The target is TsaB, the dimerization subunit (type 1) of the tRNA (adenosine(37)-N6)-threonylcarbamoyltransferase complex.

Target sequence: MIVLGVDTSGPYTSLGLIDGSNKKELNYRERPFAHSEMINVLFEILMKQTGLSPSSIDLIAVSVGPGYFTALRVGLSFAKALAFSLGIPLISVNTLDALARQAPDVDMPVIALVEAQKDFLYAAKYRKVKGETMREREPALLRLREVREEKALFVGSGAIKFRDELQRLPEPCPDFPSGLTVAASGLERFLSGERDDPVKLEPFYMKLPDIKKHGRP

Starting binder, a 65-residue minibinder: MKLEDLSDEEVERVVEEELKKRGFFPSPPFGFAYLADENDGSLDAIVIHGNKIYEIKNFKKLLER

All structures and binding effects described here are inferred by computation, not measured.

The first variant makes three binder swaps: Ile48Leu, Glu55Trp and Lys57Glu. Ile48, on the second strand, rests against the target's helical Met38, while Glu55 and Lys57 only graze target Gln49. Predicted engagement of the target stays about the same, so the starting binder remains the working design. Leu48 adds target Tyr28, Trp55 lies against target Ile45 and Gln49, and Glu57 holds no lasting contact. The extra contacts bring no evident net gain.

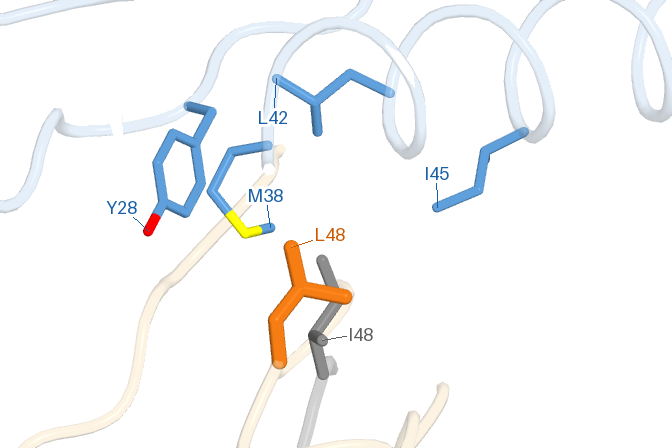
Ile48Leu, with the old side chain in gray, the new one in orange, and target Tyr28, Met38, Leu42 and Ile45 in blue. The close-ups each come from a single predicted structure, whose polar contacts are dashed; some don't hold up in repeat predictions, and the text doesn't count them.

Ala33Ser and Asp37Glu both alter the binder's first strand, which pairs with a target strand. Ala33 sits against target Leu26 and Tyr28, and Asp37 forms a salt bridge with target Lys24. This variant's affinity is estimated to be far lower than the working design's. It cannot be placed reliably on the target. A hydroxyl may be unwelcome among nonpolar neighbors, or the longer acid may misalign the salt bridge.

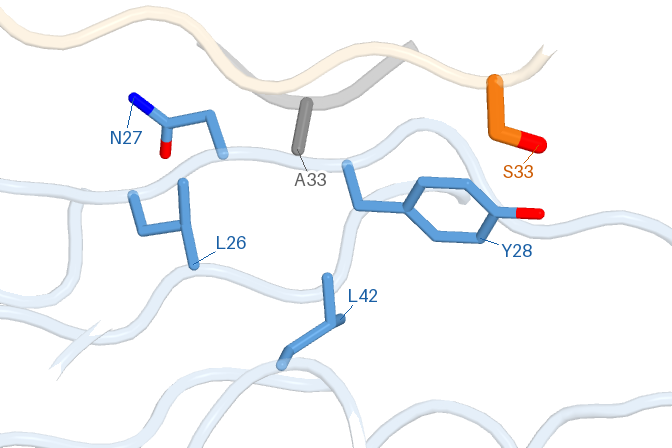
Ala33Ser, laid onto the working design's pose, beside target Leu26, Asn27, Tyr28 and Leu42.

Glu4Asp shortens a binder loop residue with no lasting target contact, and Ile48Gln replaces the side chain that meets target Met38. With these swaps, the binder is predicted to grip the target less well. Its position on the target becomes uncertain. Gln48 is the likelier cause, since it brings a polar amide to a nonpolar contact.

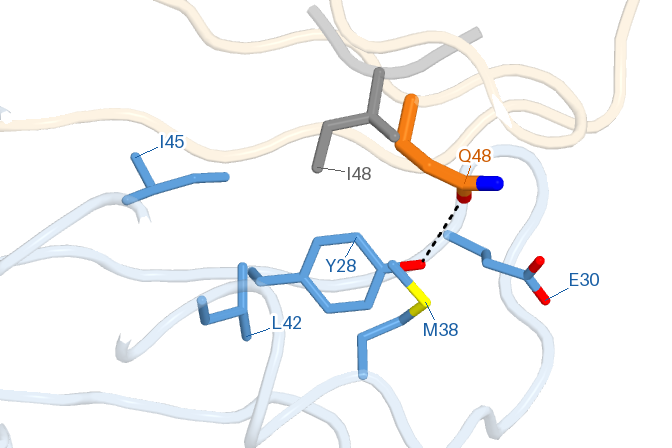
Ile48Gln among target Tyr28, Met38, Leu42 and Ile45.

Leu35Trp and Asp37Phe put two aromatic residues on the first strand, where Leu35 touches target Leu26 and Gln49 and Asp37 pairs with target Lys24. Relative to the working design, this is predicted to be a much poorer binder. No dependable arrangement of the complex emerges. Phenylalanine cannot form the salt bridge, and tryptophan may be too bulky for its site.

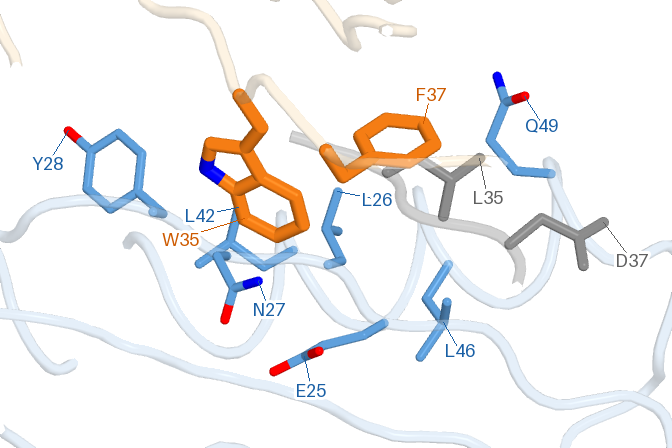
Leu35Trp and Asp37Phe, laid onto the working design's pose, near target Glu25, Leu26, Leu46 and Gln49.

Ala33Ile, Tyr34Leu and Leu35Tyr change three consecutive binder residues. Ala33 and Leu35 both touch target Leu26, and Tyr34 shares a backbone hydrogen bond with target Asn27. Modelled engagement is essentially unchanged, and the swaps are not kept. Ile33 reaches target Leu42, Leu34 keeps the backbone bond and meets target Arg29, and Tyr35 adds target Lys24. Binder Ile46, however, loses target Ile45. The strand seems able to take larger side chains at 33 and 35, with gains and losses perhaps canceling.

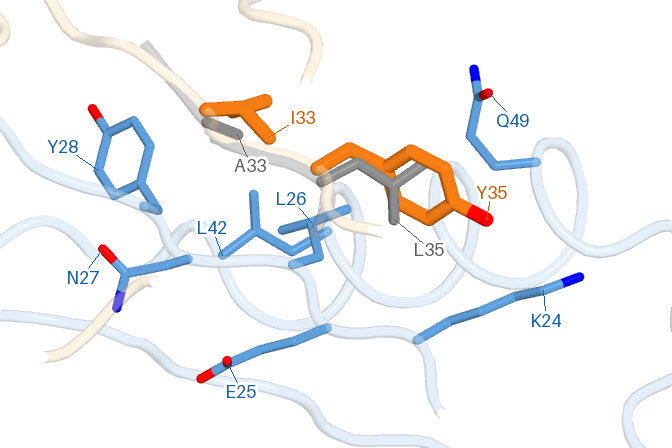
Leu35Tyr and Ala33Ile near target Lys24, Leu26, Tyr28, Leu42 and Gln49.

Leu35Tyr is next paired with Ala36Asn. Leu35 lies against target Leu26 and Gln49, and Ala36 bonds backbone to backbone with target Glu25. The estimated affinity is close to that of the working design, which stays in place. Tyr35 trades target Leu26 for Lys24 and Leu46 while keeping Gln49. Asn36 preserves the backbone bond, suggesting that the main chain does the work at this position.

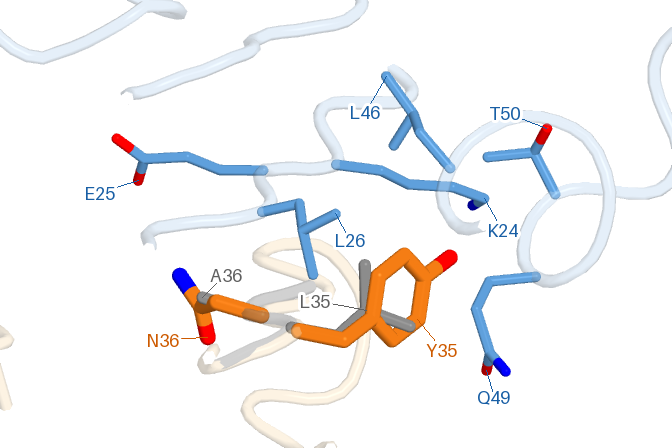
Leu35Tyr and Ala36Asn near target Lys24, Glu25, Leu26, Leu46 and Gln49.

Asn39Gly removes a binder loop side chain that hydrogen-bonds to the backbone of target Ser21, and Glu55Met replaces the acid that skims target Gln49. The binder is expected to grip about as well as before, so neither swap is adopted. Gly39 only brushes target Lys23, Met55 settles against target Gln49, and binder Asp37 loses its close packing with target Lys24. The Ser21 bond appears dispensable, unless Met55 compensates for it.

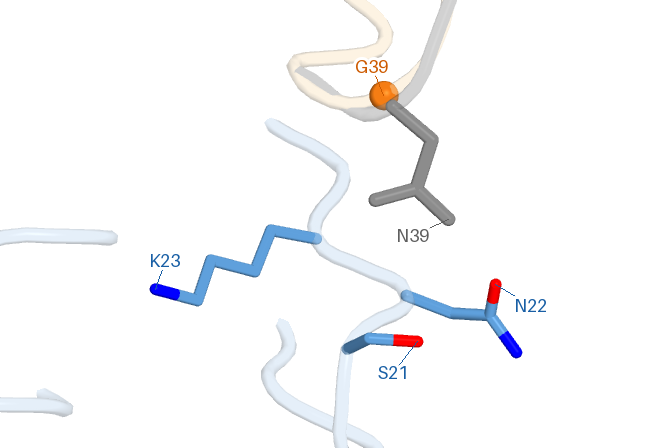
Asn39Gly beside target Ser21, Asn22 and Lys23.

Asp37Glu now comes with Ile46Leu. Binder Asp37 pairs with target Lys24, and Ile46, on the second strand, touches target Ile45. These swaps make a poorer predicted binder than the working design. Leu46 still meets target Ile45, but Glu37 has no stable partner, and new backbone bonds from binder Phe30 and Phe32 do not make up the difference. The lost salt bridge is a plausible cause: all three variants that replace Asp37 do worse, although each carries a second swap.

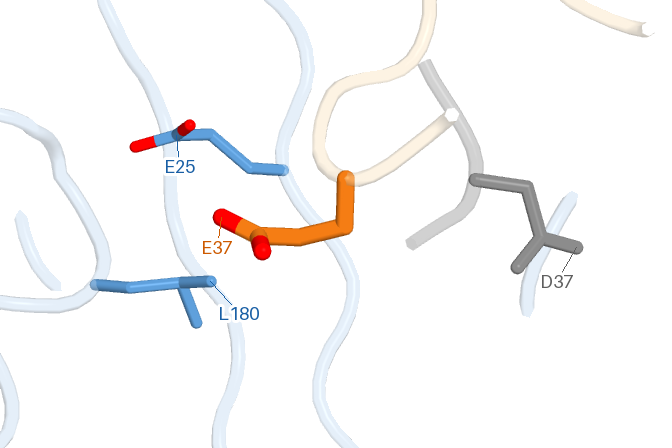
Asp37Glu, with the working design laid onto the variant's pose, near target Glu25 and Leu180.

Glu38Tyr and Asn51Ser alter two binder loops. Glu38 lies against target Lys23 and shares a backbone hydrogen bond with it, while Asn51 has no regular partner. Computed engagement holds about level, and the working design stands. Tyr38 retains both Lys23 contacts, reaches target Leu180 and hydrogen-bonds to target Glu25, while Ser51 stays clear of the target. The contacts do not explain why this wider reach yields nothing.

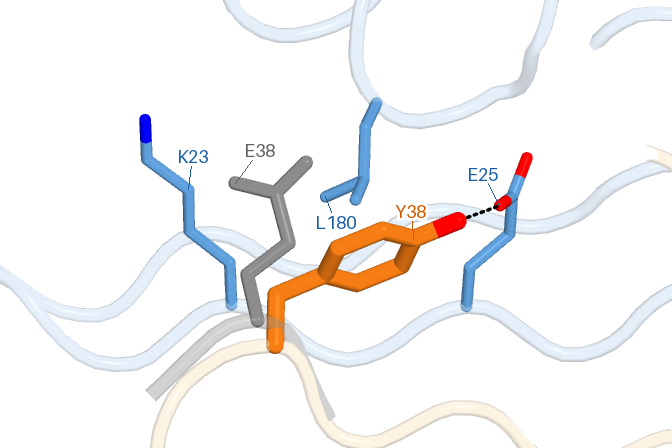
Glu38Tyr with target Lys23, Glu25 and Leu180.

Glu38Val and Ile48Leu change the binder residues that meet target Lys23 and Met38, respectively. This variant's affinity is estimated to be higher, and it becomes the working design. Val38 keeps the backbone bond and the packing with Lys23, while Leu48 shifts from Met38 to target Tyr28. Valine favors an extended backbone and removes a negative charge near target Glu25, either of which might help. Leu48 appeared earlier without a gain, but alongside other swaps, so the credit cannot be divided.

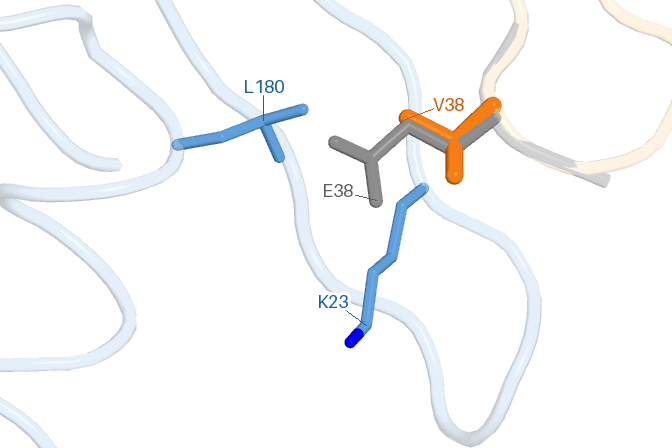
Glu38Val beside target Lys23 and Leu180.

Pro29Val, Ile46Val and Leu48Tyr follow. Binder Pro29 has no lasting target contact, Ile46 touches target Ile45, and Leu48 touches target Tyr28. With these swaps, the predicted grip is far worse. The binder no longer finds a well-defined position. Tyrosine may crowd a site that suits leucine or isoleucine, valine may fall short of target Ile45, and losing proline could loosen the loop.

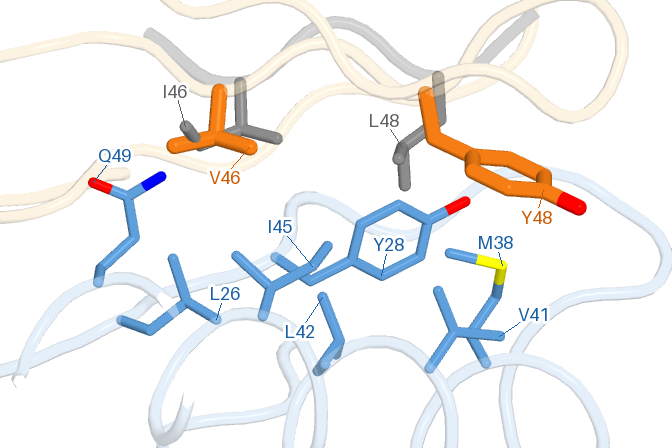
Leu48Tyr and Ile46Val near target Tyr28, Met38, Val41, Leu42 and Ile45.

Glu12Gln neutralizes a residue in the binder's first helix that has no steady partner in this design, and Val38Asp replaces the residue against target Lys23. Relative to the working design, the result is a much poorer binder by prediction. Its placement is too uncertain to read contacts from. Charge alone is an unlikely explanation, since the starting binder has glutamate at 38. Aspartate's short, polar side chain may be less suited to extended structure and to packing along the lysine.

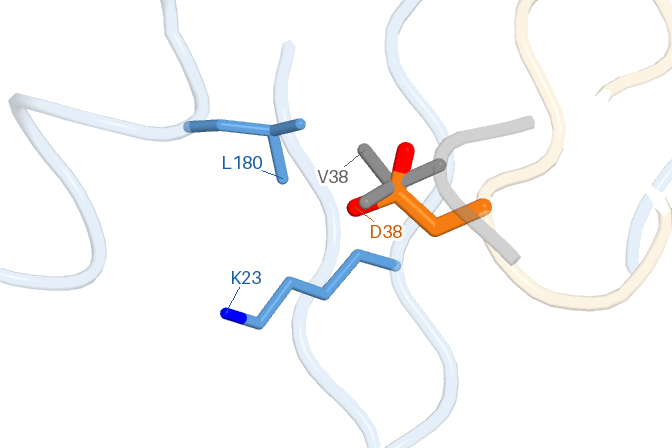
Val38Asp beside target Lys23 and Leu180.

Gly31Phe and Ala33Leu add bulk to the binder's first strand. Gly31 has no consistent target contact, and Ala33 sits against target Leu26 and Tyr28. Predicted engagement falls sharply. No trustworthy model of the complex results. Isoleucine was tolerated at 33, so size there is not a sufficient explanation. Leucine's different branching, the phenyl ring at 31, or the two together may crowd target Tyr28.

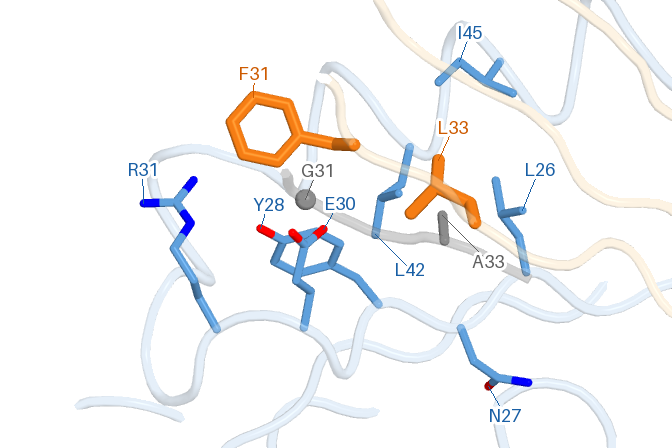
Ala33Leu and Gly31Phe near target Leu26, Tyr28, Arg31 and Leu42.

Phe32Val replaces a binder strand residue that lightly brushes target Asn27, Tyr28, Arg29 and Arg31, and Lys60His changes a second-helix residue with no lasting target contact. The estimated affinity rises above the working design's, and both swaps are carried forward. Val32 only grazes target Asn27 and Tyr28, and His60 remains unengaged. The contacts do not account for the gain, though valine may steady the binder's own strand.

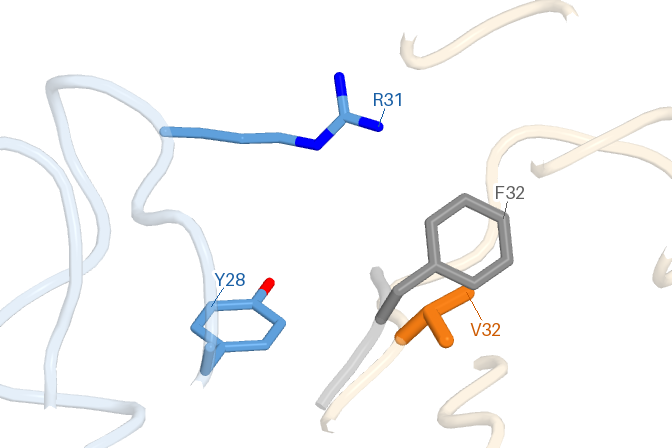
Phe32Val near target Tyr28 and Arg31.

Tyr34Val, Ala36Lys and Val38Tyr change the binder residues whose backbones pair with target Asn27, Glu25 and Lys23, in that order. The modelled grip weakens, and the variant is set aside. All three backbone bonds survive, and Tyr38 again reaches target Glu25 and Leu180, but binder Asn39 loses its bond to target Ser21. Tyrosine earlier only matched glutamate at 38, so giving up valine may be the cost here.

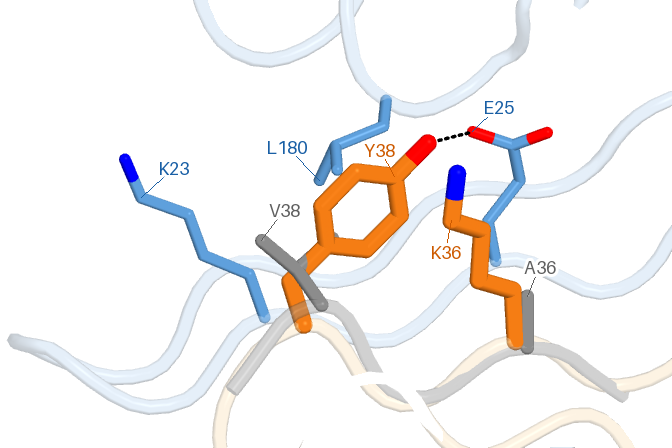
Val38Tyr and Ala36Lys with target Lys23, Glu25 and Leu180.

Ala36Lys appears again, with Glu12Asp and Gly31His. In the current working design, Glu12 forms a salt bridge with target Arg31, Gly31 just skims target Tyr28, and Ala36 pairs with the backbone of target Glu25. These swaps make a better predicted binder, which takes over as the working design. Asp12 keeps the salt bridge and Lys36 the backbone bond. His31 hydrogen-bonds to target Tyr28 and nestles against it and target Ala34 and Met38. Binder Leu48 gains target Ile45, while binder Ala33 loses Tyr28 and Ile53 loses Ile45.

His31 is the most visible change, though its effect is not isolated. Its ring is smaller than phenylalanine's and can hydrogen-bond, which may be why this variant fares better than the one with Phe31 and Leu33.

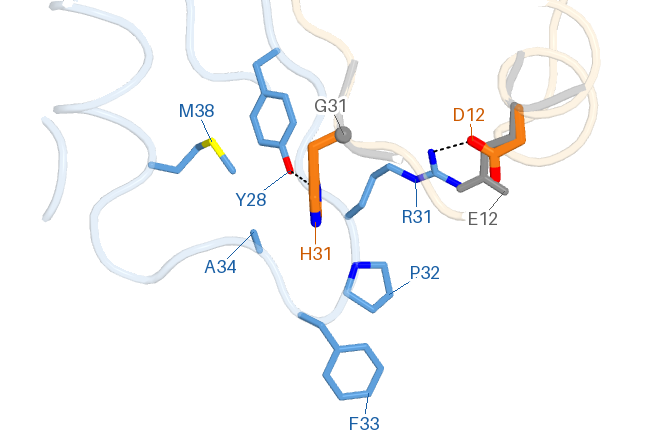
Gly31His and Glu12Asp with target Tyr28, Arg31, Ala34 and Met38.

Pro26Val and Ser27Pro shift a proline along a binder loop, at positions without steady target contacts, and Tyr34Ile changes the residue paired with target Asn27. Predicted engagement remains much as it was, so the swaps are not kept. Val26 and Pro27 stay off the target, and Ile34 preserves the backbone bond. Binder Asp8 gains a salt bridge with target Arg29, while Asn39 loses its bond to target Ser21. Position 34 again seems to contribute mainly through its backbone.

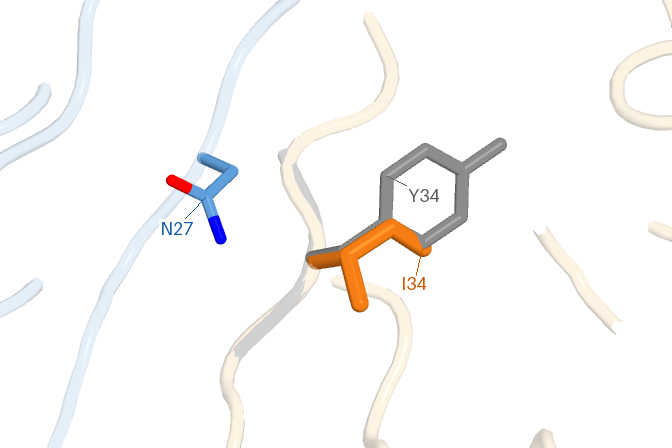
Tyr34Ile beside target Asn27.

The best design overall carries Glu12Asp, Gly31His, Phe32Val, Ala36Lys, Glu38Val, Ile48Leu and Lys60His. It is predicted to bind far better than the starting binder, and its interface is modelled with confidence.

Final sequence: MKLEDLSDEEVDRVVEEELKKRGFFPSPPFHVAYLKDVNDGSLDAIVLHGNKIYEIKNFHKLLER

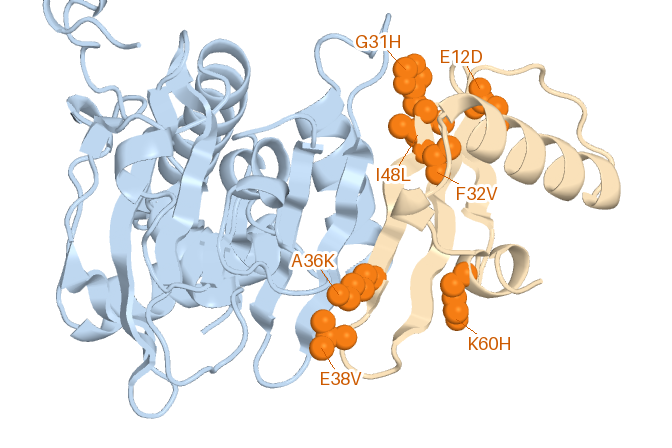
The whole final complex, with the target in pale blue, the binder in pale orange, and side chains that differ from the start as orange spheres.

For this target, the predictions favor a binder strand that pairs with the target's own, with binder positions 34, 36 and 38 bonding to the backbones of target Asn27, Glu25 and Lys23. Positions 34 and 36 accept varied side chains, while valine features in the strongest predicted designs at both 32 and 38. Along this strand, the favored residues are histidine at 31 against target Tyr28, alanine at 33 and leucine at 35 against target Leu26, and aspartate at 37 opposite target Lys24. Isoleucine at 33 and tyrosine at 35 are tolerated.

Beside the strand, the predictions favor medium aliphatic side chains, Ile46 and Leu48, over the target helix bearing Met38, Val41 and Ile45, and acids at binder positions 8 and 12 to meet target Arg31. They argue against replacing Asp37 or Ile46, and against Phe31, Ser33, Leu33, Trp35, Asp38, Gln48 and Tyr48, though each was tested only alongside other swaps. Extra contacts from large side chains, such as Tyr38 or Trp55, bring no predicted gain in the combinations tried.